The target is a bacterial protein of the polyketide cyclase / dehydrase and lipid transport family, or one domain of it: MHLLVEKTVSIHRPVQAVFGYVSNMEQFGEWFPGVLSIESLGALAHGQPGKEYLETVAVPFRGRRQVTLQVREARAPGFFATEGRFLPLLPRMEISLHATAPQSCELTWRMYSRSQSLAVRCLVLPLARRVMQRRAGRGLAALKARMEGAAGT

The starting design is a helical minibinder of 92 residues: QRFLSRRERERRRRRRRRAAARFFDNPDFLAAIARAIRRLVRADRRRREEERERERENEDAEERDREADERDEREEREILGFVLFLLYELMN

This is the structural model for those sequences.
């Protein structure tokens, strides 16, 4: 696997509340940029290994692509991982959480490519790293603001 | 001013979209990217073929060649499309 992004944010909310929010992938587009929609597939609950989702993303020239996401690991409240059936990138996303206080936690967001293609490594990954680092920065800032703003209500 | 007005932000977004559209309409650039992708996909194919040479296989060589060509063409389209997507994202 090839690491694309690793970023950490501090969130002044209980770790269980943050895990509950980020492990519901239907809410992913509320904080992460570039997601048009995500729908659950099947009957599994959010945060369960094996649960699948259908993500719709925009592509240039008014195109749309669908990506199947699957929850690969979920160890509440500390770890959540998904993998996408999305060529050419074959993304894996990991979220690590640990409590720093009863009302505070740290979240580390990681994204990898599972591709072994030389063309992907040489042409796609340099661009994907830049794009995903920008998105992760914006996404984690939005996640922090959203979680901490909800606490203020 | 550090912050743009709403109208100024909208104008900047429109200009970026127009610039991106002109960039992706450039046939020489697209051809150059497509050639680079084809070169790398063929290099991957050659590497895999060298690995298979050490494994004795009684397969129809003509069928293998057709299947490999189809896989290469699909991979090339997917990589080109995604590279263009990523470039568009970086320009906006």
């Amino acid at each position: 696997m090839h690491l694309l992004v690793e970023k950490t944010v501090s969130i002044h909310r209980p770790v269980q509340a943050v895990f509950g929010y980020v492990s519901n992938m239907e809410q992913f587009g509320e904080w992460f940029p570039g997601v048009l929609s995500i729908e659950s597939l099947g009957a599994l609950a959010h945060g369960q290994p094996g649960k699948e989702y259908l993500e719709t993303v925009a592509v240039p020239f008014r195109g749309r692509r669908q990506v199947t996401l699957q929850v690969r690991e979920a160890r509440a409240p500390g770890f959540f991982a998904t993998e996408g059936r999305f060529l050419p990138l074959l993304p894996r996303m990991e979220i690590s959480l640990h409590a720093t206080a009863p009302q505070s936690c740290e979240l580390t967001w990681r994204m990898y490519s599972r591709s072994q293609s030389l063309a992907v490594r040489c042409l796609v990954l340099p661009l994907a790293r830049r794009v995903m680092q920008r998105r992760a920065g914006r996404g984690l800032a939005a996640l922090k603001a959203r979680m901490e703003g909800a606490a203020g209500t | 001013q550090r912050f743009l007005s709403r109208r100024e932000r909208e104008r900047r977004r429109r200009r970026r979209r127009r610039a991106a559209a002109r960039f992706f309409d450039n046939p020489d650039f697209l051809a150059a990217i497509a050639r680079a992708i084809r070169r790398l996909v063929r290099a991957d194919r050659r590497r895999r073929e060298e690995e298979r040479e050490r494994e004795r296989e009684n397969e129809d060589a003509e069928e293998r060649d057709r299947e490999a060509d189809e896989r290469d063409e699909r991979e090339e389209r997917e990589i080109l499309g995604f590279v263009l997507f990523l470039l568009y994202e970086l320009m906006n």

The target site is largely hydrophobic. It comprises a loop bearing Pro60 and Phe61, flanked by Arg62; a second loop from Phe86 to Leu89; and a mostly helical stretch from Gln116 to Arg135, where leucines and valines lie among arginines.

All structures and binding effects described here are computed, and none is measured. Each step makes substitutions in the reference, the best design so far, which is initially the starting design. Substituted residues always belong to the binder, and the partners they contact belong to the target.

## Step 1: Positions 78 and 85

Glu78 to Asp and Phe85 to Asp both fall in the binder's third helix. The starting design cannot be placed reliably on the target, so neither original residue has assignable contacts. The pair is predicted to be tolerated, without gain, and is not kept. Placement remains uncertain.

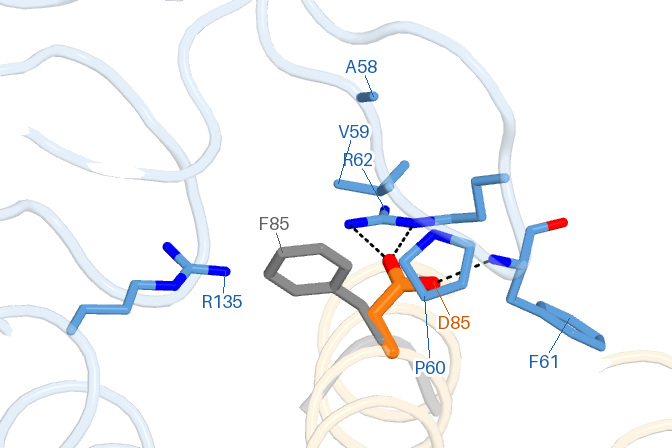
Phe85 to Asp, with the old side chain in gray, the new one in orange, and target residues including Pro60, Phe61 and Arg62 in blue. Here and below, any dashes link polar atoms that lie close in one sampled model; the text goes by what most predictions agree on, which may be fewer bonds.

## Step 2: Positions 41, 82, 88 and 89

Val41 to Ile in the second helix accompanies Phe82 to Asn, Tyr88 to Asp and Glu89 to Pro in the third, all without established partners. The variant is expected to be a weaker binder and is discarded. No dependable arrangement emerges, although losing aromatic surface and putting proline in a helix are both plausible costs.

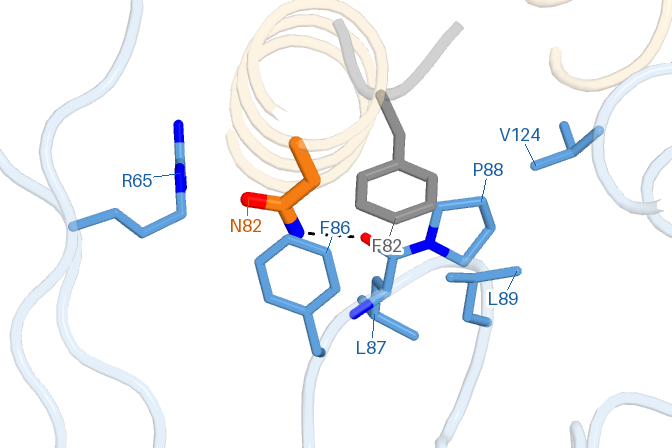
Phe82 to Asn, with target Phe86, Pro88 and Val124.

## Step 3: Positions 36 and 86

Ala36 to Tyr adds a ring to the second helix, and Leu86 to Met puts a more flexible side chain on the third. The original contacts are unknown. This design is inferior by the score and is dropped. Its position on the target is also unresolved, leaving the loss unexplained.

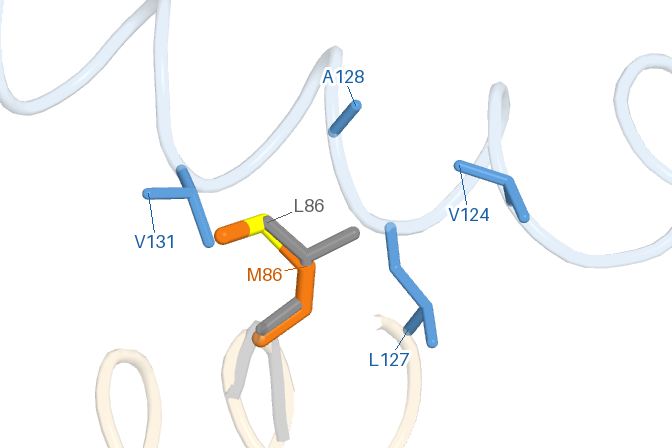
Leu86 to Met, with target Val124, Leu127, Ala128 and Val131.

## Step 4: Positions 79, 83 and 90

Ile79 to Lys, Val83 to Ile and Leu90 to Glu alter one face of the third helix, whose partners are undefined. Together they are expected to reduce affinity, so the reference stands. Charging a hydrophobic face may be responsible, but there is no trustworthy complex in which to check this.

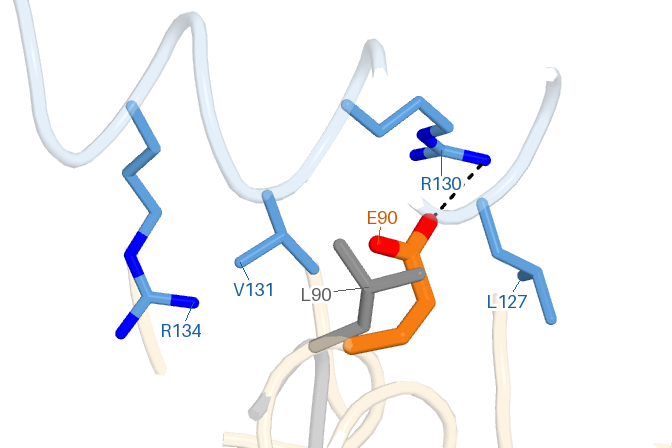
Leu90 to Glu, with target Leu127, Arg130, Val131 and Arg134.

## Step 5: Positions 44, 78 and 87

Asp44 to Glu lengthens an acid on the second helix, while Glu78 to Ile and Leu87 to Phe add nonpolar surface to the third. Again, no earlier contacts can be assigned. Predicted affinity is essentially unchanged, the binder still finds no definite position, and the substitutions are set aside.

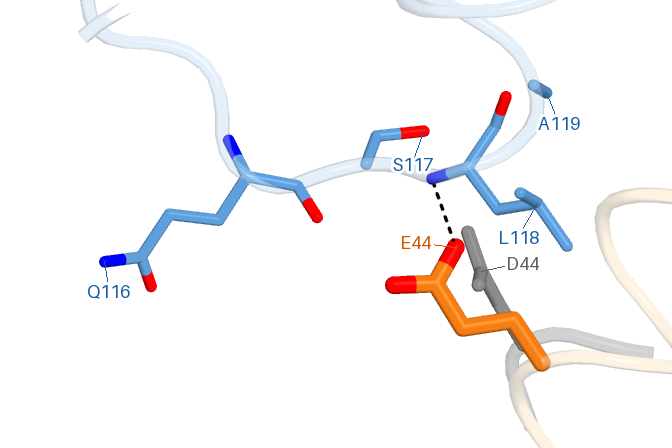
Asp44 to Glu, with target Gln116, Ser117, Leu118 and Ala119.

## Step 6: Positions 40, 44, 78 and 79

The second helix receives Leu40 to Pro and Asp44 to Trp, and the third Glu78 to Tyr and Ile79 to Val, none at a known contact. The combination is predicted to be damaging and is rejected. Placement stays unclear; disruption of the helix by proline is one possible cause of the loss.

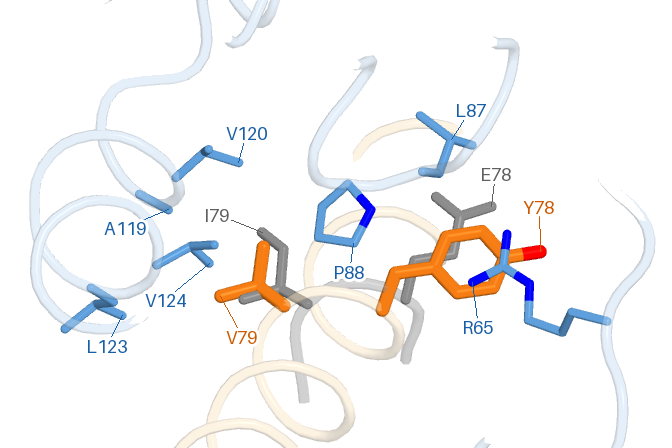
Ile79 to Val and Glu78 to Tyr, with target Leu87, Pro88 and Val120.

## Step 7: Positions 40 and 89

Leu40 to Glu adds a charge to the second helix, and Glu89 to Tyr removes one from the third. Neither old residue has an identified partner. A weaker binder is expected, and the reference is retained. Without a reliable complex, contacts offer no explanation.

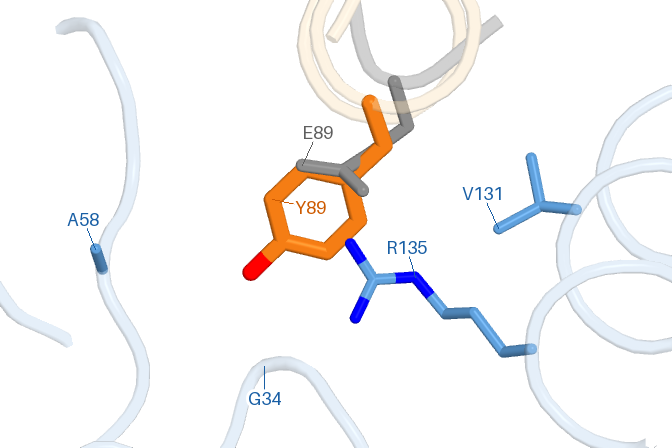
Glu89 to Tyr, with target Val131 and Arg135.

## Step 8: Positions 78, 85 and 90

Glu78 to Ser, Phe85 to Ile and Leu90 to Val shrink side chains of unknown role along the third helix. By the score, the variant is about level with the reference, which it does not replace. How it would meet the target remains open.

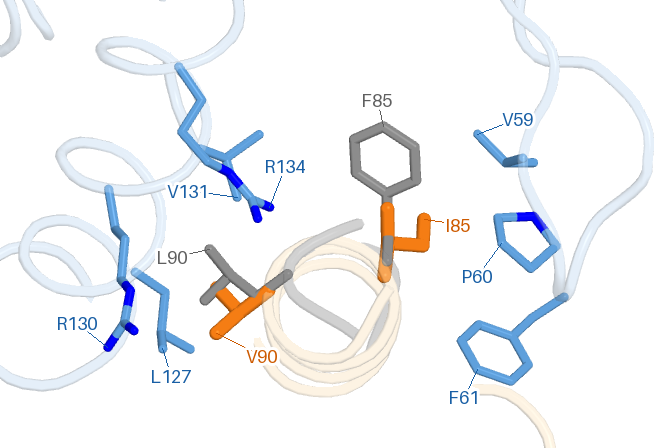
Leu90 to Val and Phe85 to Ile, with target Pro60, Phe61, Leu127 and Val131.

## Step 9: Positions 26, 48, 80 and 82

Asn26 to Ala lies in a loop, Arg48 to Met in the second helix, and Leu80 to Phe and Phe82 to Gln in the third. Their prior contacts are undetermined. The set is expected to reduce affinity and is discarded. Placement is still unreliable, but as in step 2, a polar amide at position 82 accompanies a loss, which may reflect a need for hydrophobicity there.

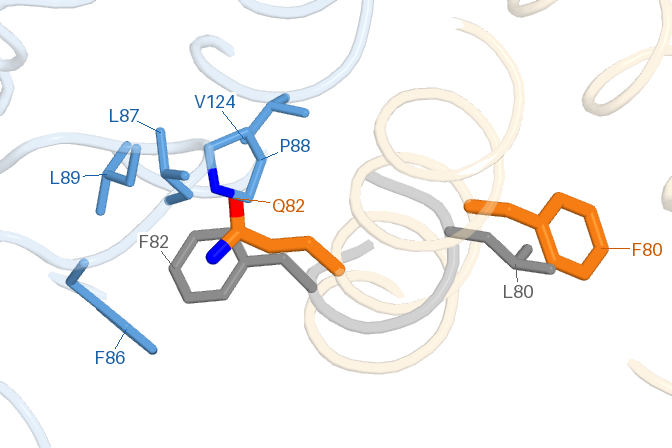
Phe82 to Gln and Leu80 to Phe, with target Phe86, Pro88, Leu89 and Val124.

## Step 10: Positions 43, 81 and 82

Ala43 to Leu in the second helix joins Gly81 to Asp and Phe82 to Met in the third, again with no known prior contacts. These substitutions are predicted to be advantageous, and the variant becomes the reference.

The binder now takes a well-defined position. Leu43 rests against target Leu118, Asp81 forms a salt bridge with target Arg62, and Met82 lies among target Phe86, Pro88 and Val124. Flexible methionine may fit this nonpolar patch better than a rigid ring, and replacing glycine may steady the helix, but the contributions cannot be separated.

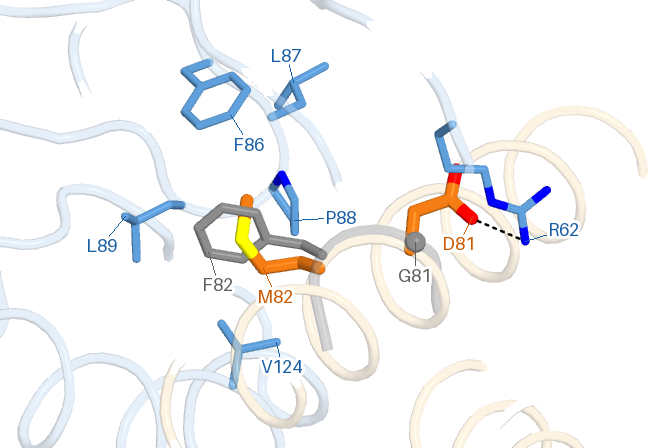
Phe82 to Met and Gly81 to Asp, with target Arg62, Phe86, Pro88 and Val124.

## Step 11: Positions 37 and 82

Ile37 to Leu changes a second-helix residue touching target Leu123, and Met82 to Val shortens the side chain against target Phe86, Pro88 and Val124. The result is expected to be a far weaker binder and is rejected. The defined placement is lost. Valine may be too short for the patch, although the altered branching at position 37 could also matter.

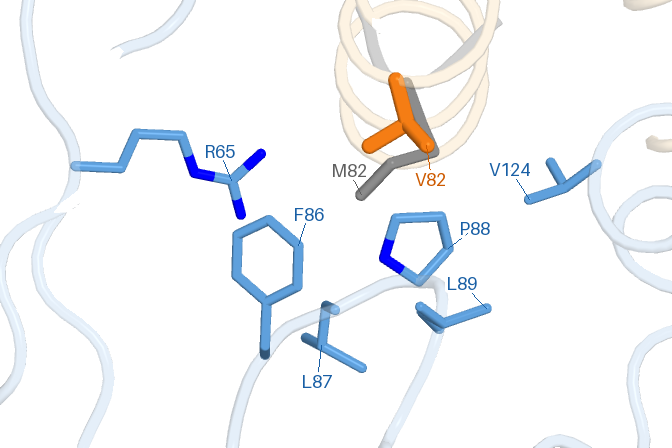
Met82 to Val, with target Phe86, Pro88 and Val124.

## Step 12: Positions 44, 85 and 89

The substitutions are Asp44 to Asn, Phe85 to Trp and Glu89 to Lys. In the reference, Asp44 touches target Leu118 and hydrogen-bonds to its backbone, while Phe85 lies against target Pro60. Glu89 contacts target Val131, makes a backbone hydrogen bond to Arg134 and pairs with Arg135.

The set is predicted to be severely damaging and is not kept. The binder can no longer be placed reliably. Charge reversal beside the target's arginines is a likely contributor, though tryptophan's bulk or a poorer hydrogen bond from position 44 may share the cost.

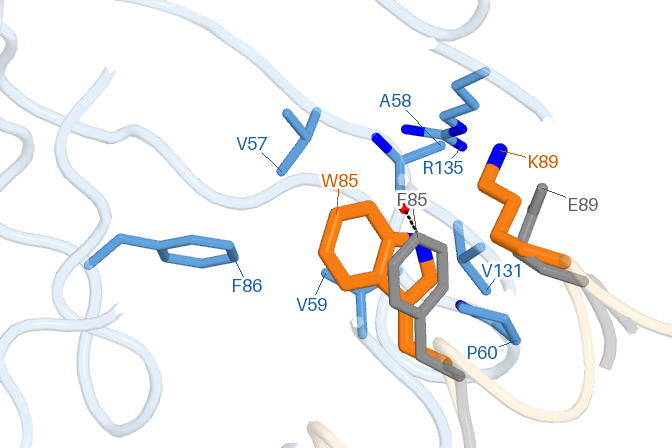
Phe85 to Trp and Glu89 to Lys, with target Pro60, Val131 and Arg135.

## Step 13: Positions 24, 79, 84 and 85

Phe24 to Leu in the first helix accompanies Ile79 to Val, Leu84 to Arg and Phe85 to Asp in the third. Beforehand, Phe24 grazes target Phe61 and Leu84 grazes target Arg62; Ile79 contacts target Pro88 and Val120, and Phe85 target Pro60. The variant is far superior by the score and becomes the reference.

Leu24 and Arg84 both settle against target Phe61, and Val79 meets target Pro88 and Ala119. Asp85 keeps the Pro60 contact and adds a salt bridge to target Arg62. Elsewhere, binder Leu40 gains target Cys122, and Met82 gains target Leu89. Closer packing around Phe61 and complementary charge probably both help. Phe85 to Asp and Ile79 to Val appeared without overall benefit in steps 1 and 6, so any value they have seems to depend on context.

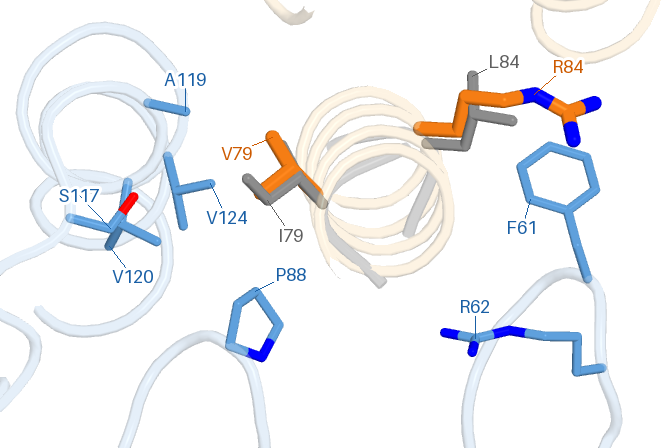
Ile79 to Val and Leu84 to Arg, with target Phe61, Arg62, Pro88 and Ala119.

## Step 14: Positions 40 and 85

Leu40 to Met alters a residue lying against target Leu118, Ala119, Cys122 and Leu123, while Asp85 to Tyr replaces the partner of target Pro60 and Arg62. The pair is expected to reduce affinity, and the reference stands.

Met40 retains the same neighbors. Tyr85 contacts target Val59 and Pro60 and hydrogen-bonds to Arg135, but the salt bridge is gone. Binder Glu89 gains a backbone hydrogen bond to target Arg134, whereas Leu90 loses contact with that arginine and Met82 with target Leu89. The new interactions apparently fail to repay these losses.

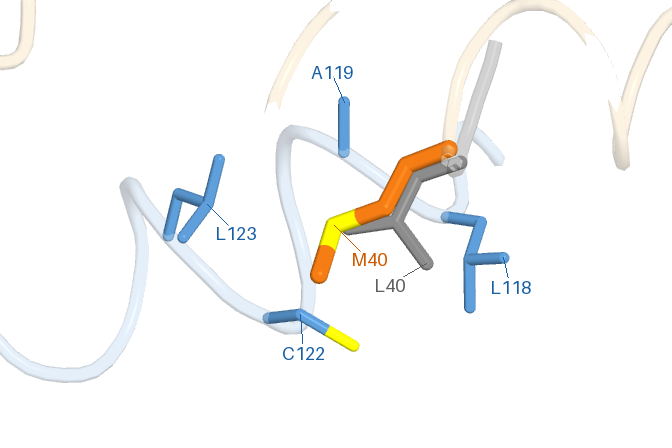
Leu40 to Met, with target Leu118, Ala119, Cys122 and Leu123.

## Step 15: Positions 21, 75 and 88

Ala21 to Arg in the first helix comes with Glu75 to Leu and Tyr88 to Phe in the third. Ala21 scarcely reaches target Phe61, Glu75 hydrogen-bonds to target Ser117, and Tyr88 rests on target Pro60 and Phe61. The substitutions are expected to enhance affinity, and all are carried forward.

Arg21 lies against Phe61 and hydrogen-bonds to the backbone of Pro60, while Phe88 preserves the aromatic contacts. Leu75 gives up its hydrogen bond and only brushes target Pro88, Ser117 and Val120. Arginine's longer reach is a plausible source of the gain, though it is not tested alone.

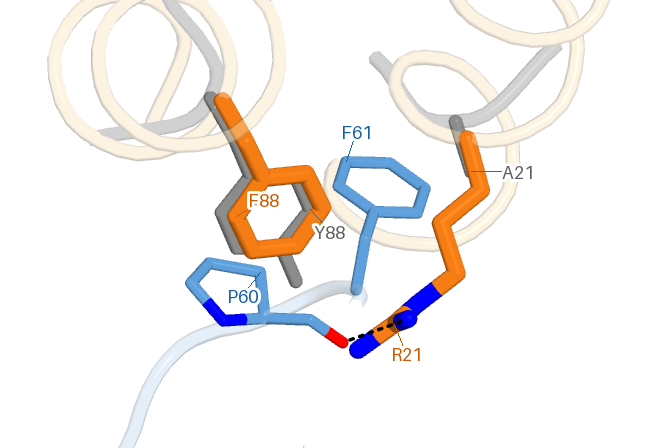
Tyr88 to Phe and Ala21 to Arg, with target Pro60 and Phe61.

## Step 16: Positions 56 and 78

Arg56 to Gly changes a loop residue with no persistent partner, and Glu78 to Asp shortens a side chain touching target Leu87 and Pro88. The variant is expected to be a stronger binder and becomes the reference. Gly56 makes no lasting contact and Asp78 retains only Pro88, so the contacts do not explain the gain.

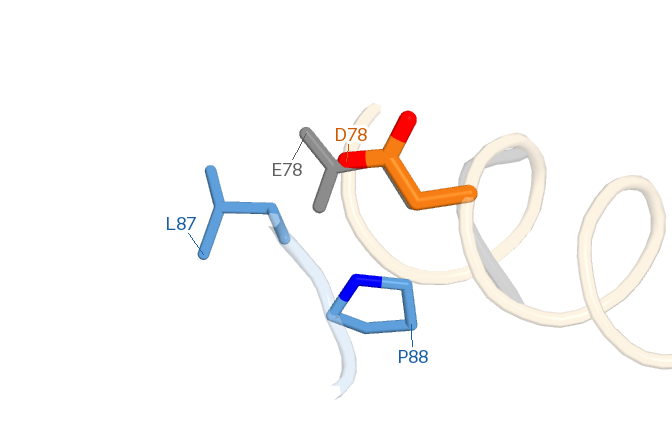
Glu78 to Asp, with target Leu87 and Pro88.

## Step 17: Positions 36, 41 and 71

Ala36 to Val and Val41 to Ala affect second-helix residues in marginal contact with target Leu123 and Ala119, respectively. Arg71 to Phe changes a third-helix residue with no regular partner. The set is predicted to be tolerated but offers no advantage and is not adopted.

Val36 sits more fully against Leu123, while Ala41 and Phe71 make no sustained contact. Binder Val79 loses target Ala119, and Asp85 loses a hydrogen bond to the backbone of target Phe61. Small gains and losses may cancel.

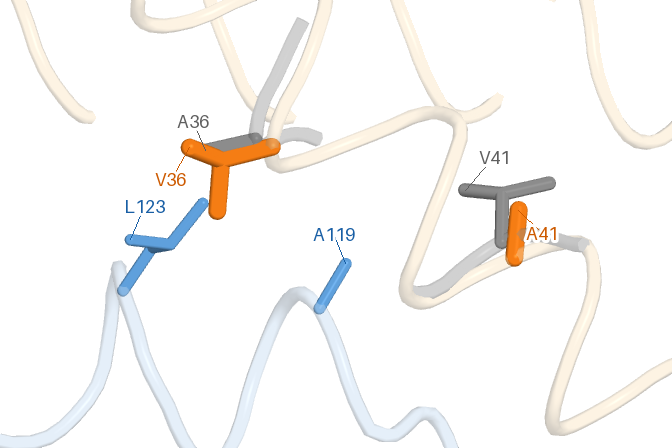
Ala36 to Val and Val41 to Ala, with target Ala119 and Leu123.

## Step 18: Positions 17 and 53

Arg17 to Glu and Glu53 to Arg reverse charges in the first and second helices, where neither residue consistently meets the target. Predicted affinity stays about the same, and the reference is kept. The new side chains also remain outside the interface, which probably explains the lack of effect.

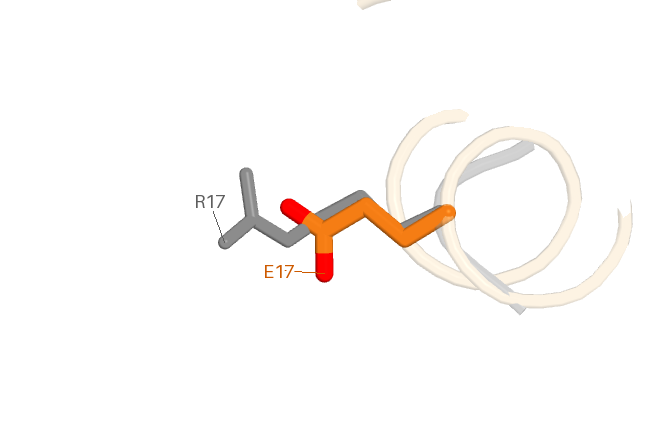
Arg17 to Glu, with no target residue near enough to be drawn.

## The resulting design and what the target favors

The best design overall combines the substitutions of steps 10, 13, 15 and 16. It is far superior to the starting design by the score, and its interface is predicted with confidence. Its sequence is: QRFLSRRERERRRRRRRRAARRFLDNPDFLAAIARAIRRLVRLDRRRREEEREREGENEDAEERDREADERDERLERDVLDMVRDLLFELMN

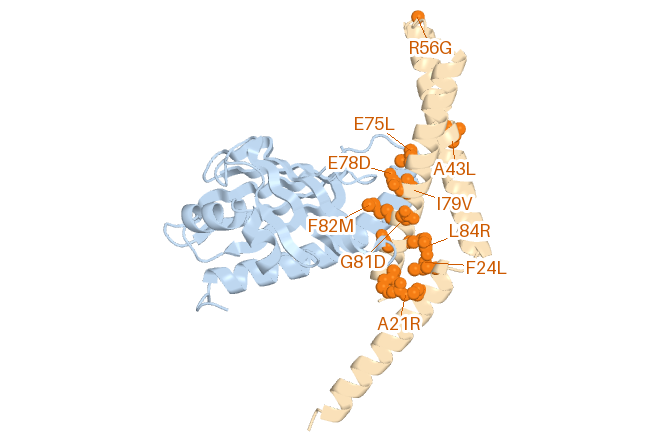
The whole final complex, with the target in pale blue, the binder in pale orange, and side chains that differ from the start as orange spheres.

The predictions favor a hydrophobic face on the binder's second and third helices. Binder Ile37 and Leu40 cover the region around target Leu123, while binder Val83, Leu86, Leu87 and Leu90 gather around target Leu127. Binder Val79 and Met82 span target Pro88 and Val124, and a long, flexible, nonpolar side chain appears to suit position 82.

Around target Pro60 and Phe61, the favored surface is mixed. Binder Leu24, Arg84 and Phe88 supply packing, and Arg21 and Asp85 add hydrogen bonds to the target backbone. Acids suit the polar margins: binder Asp44 hydrogen-bonds to the backbone of target Leu118, and Glu89 pairs with target Arg135. Asp81 and Asp85 each pair with target Arg62 in earlier references, although neither salt bridge persists in the final model.

Because every step combines substitutions, preferences at single positions remain inferences. With that limit, the predictions argue against proline within the interface helices, charges on the hydrophobic face at positions 40, 79 and 90, short or polar side chains at 82, bulky aromatics at 85, and a positive charge at 89.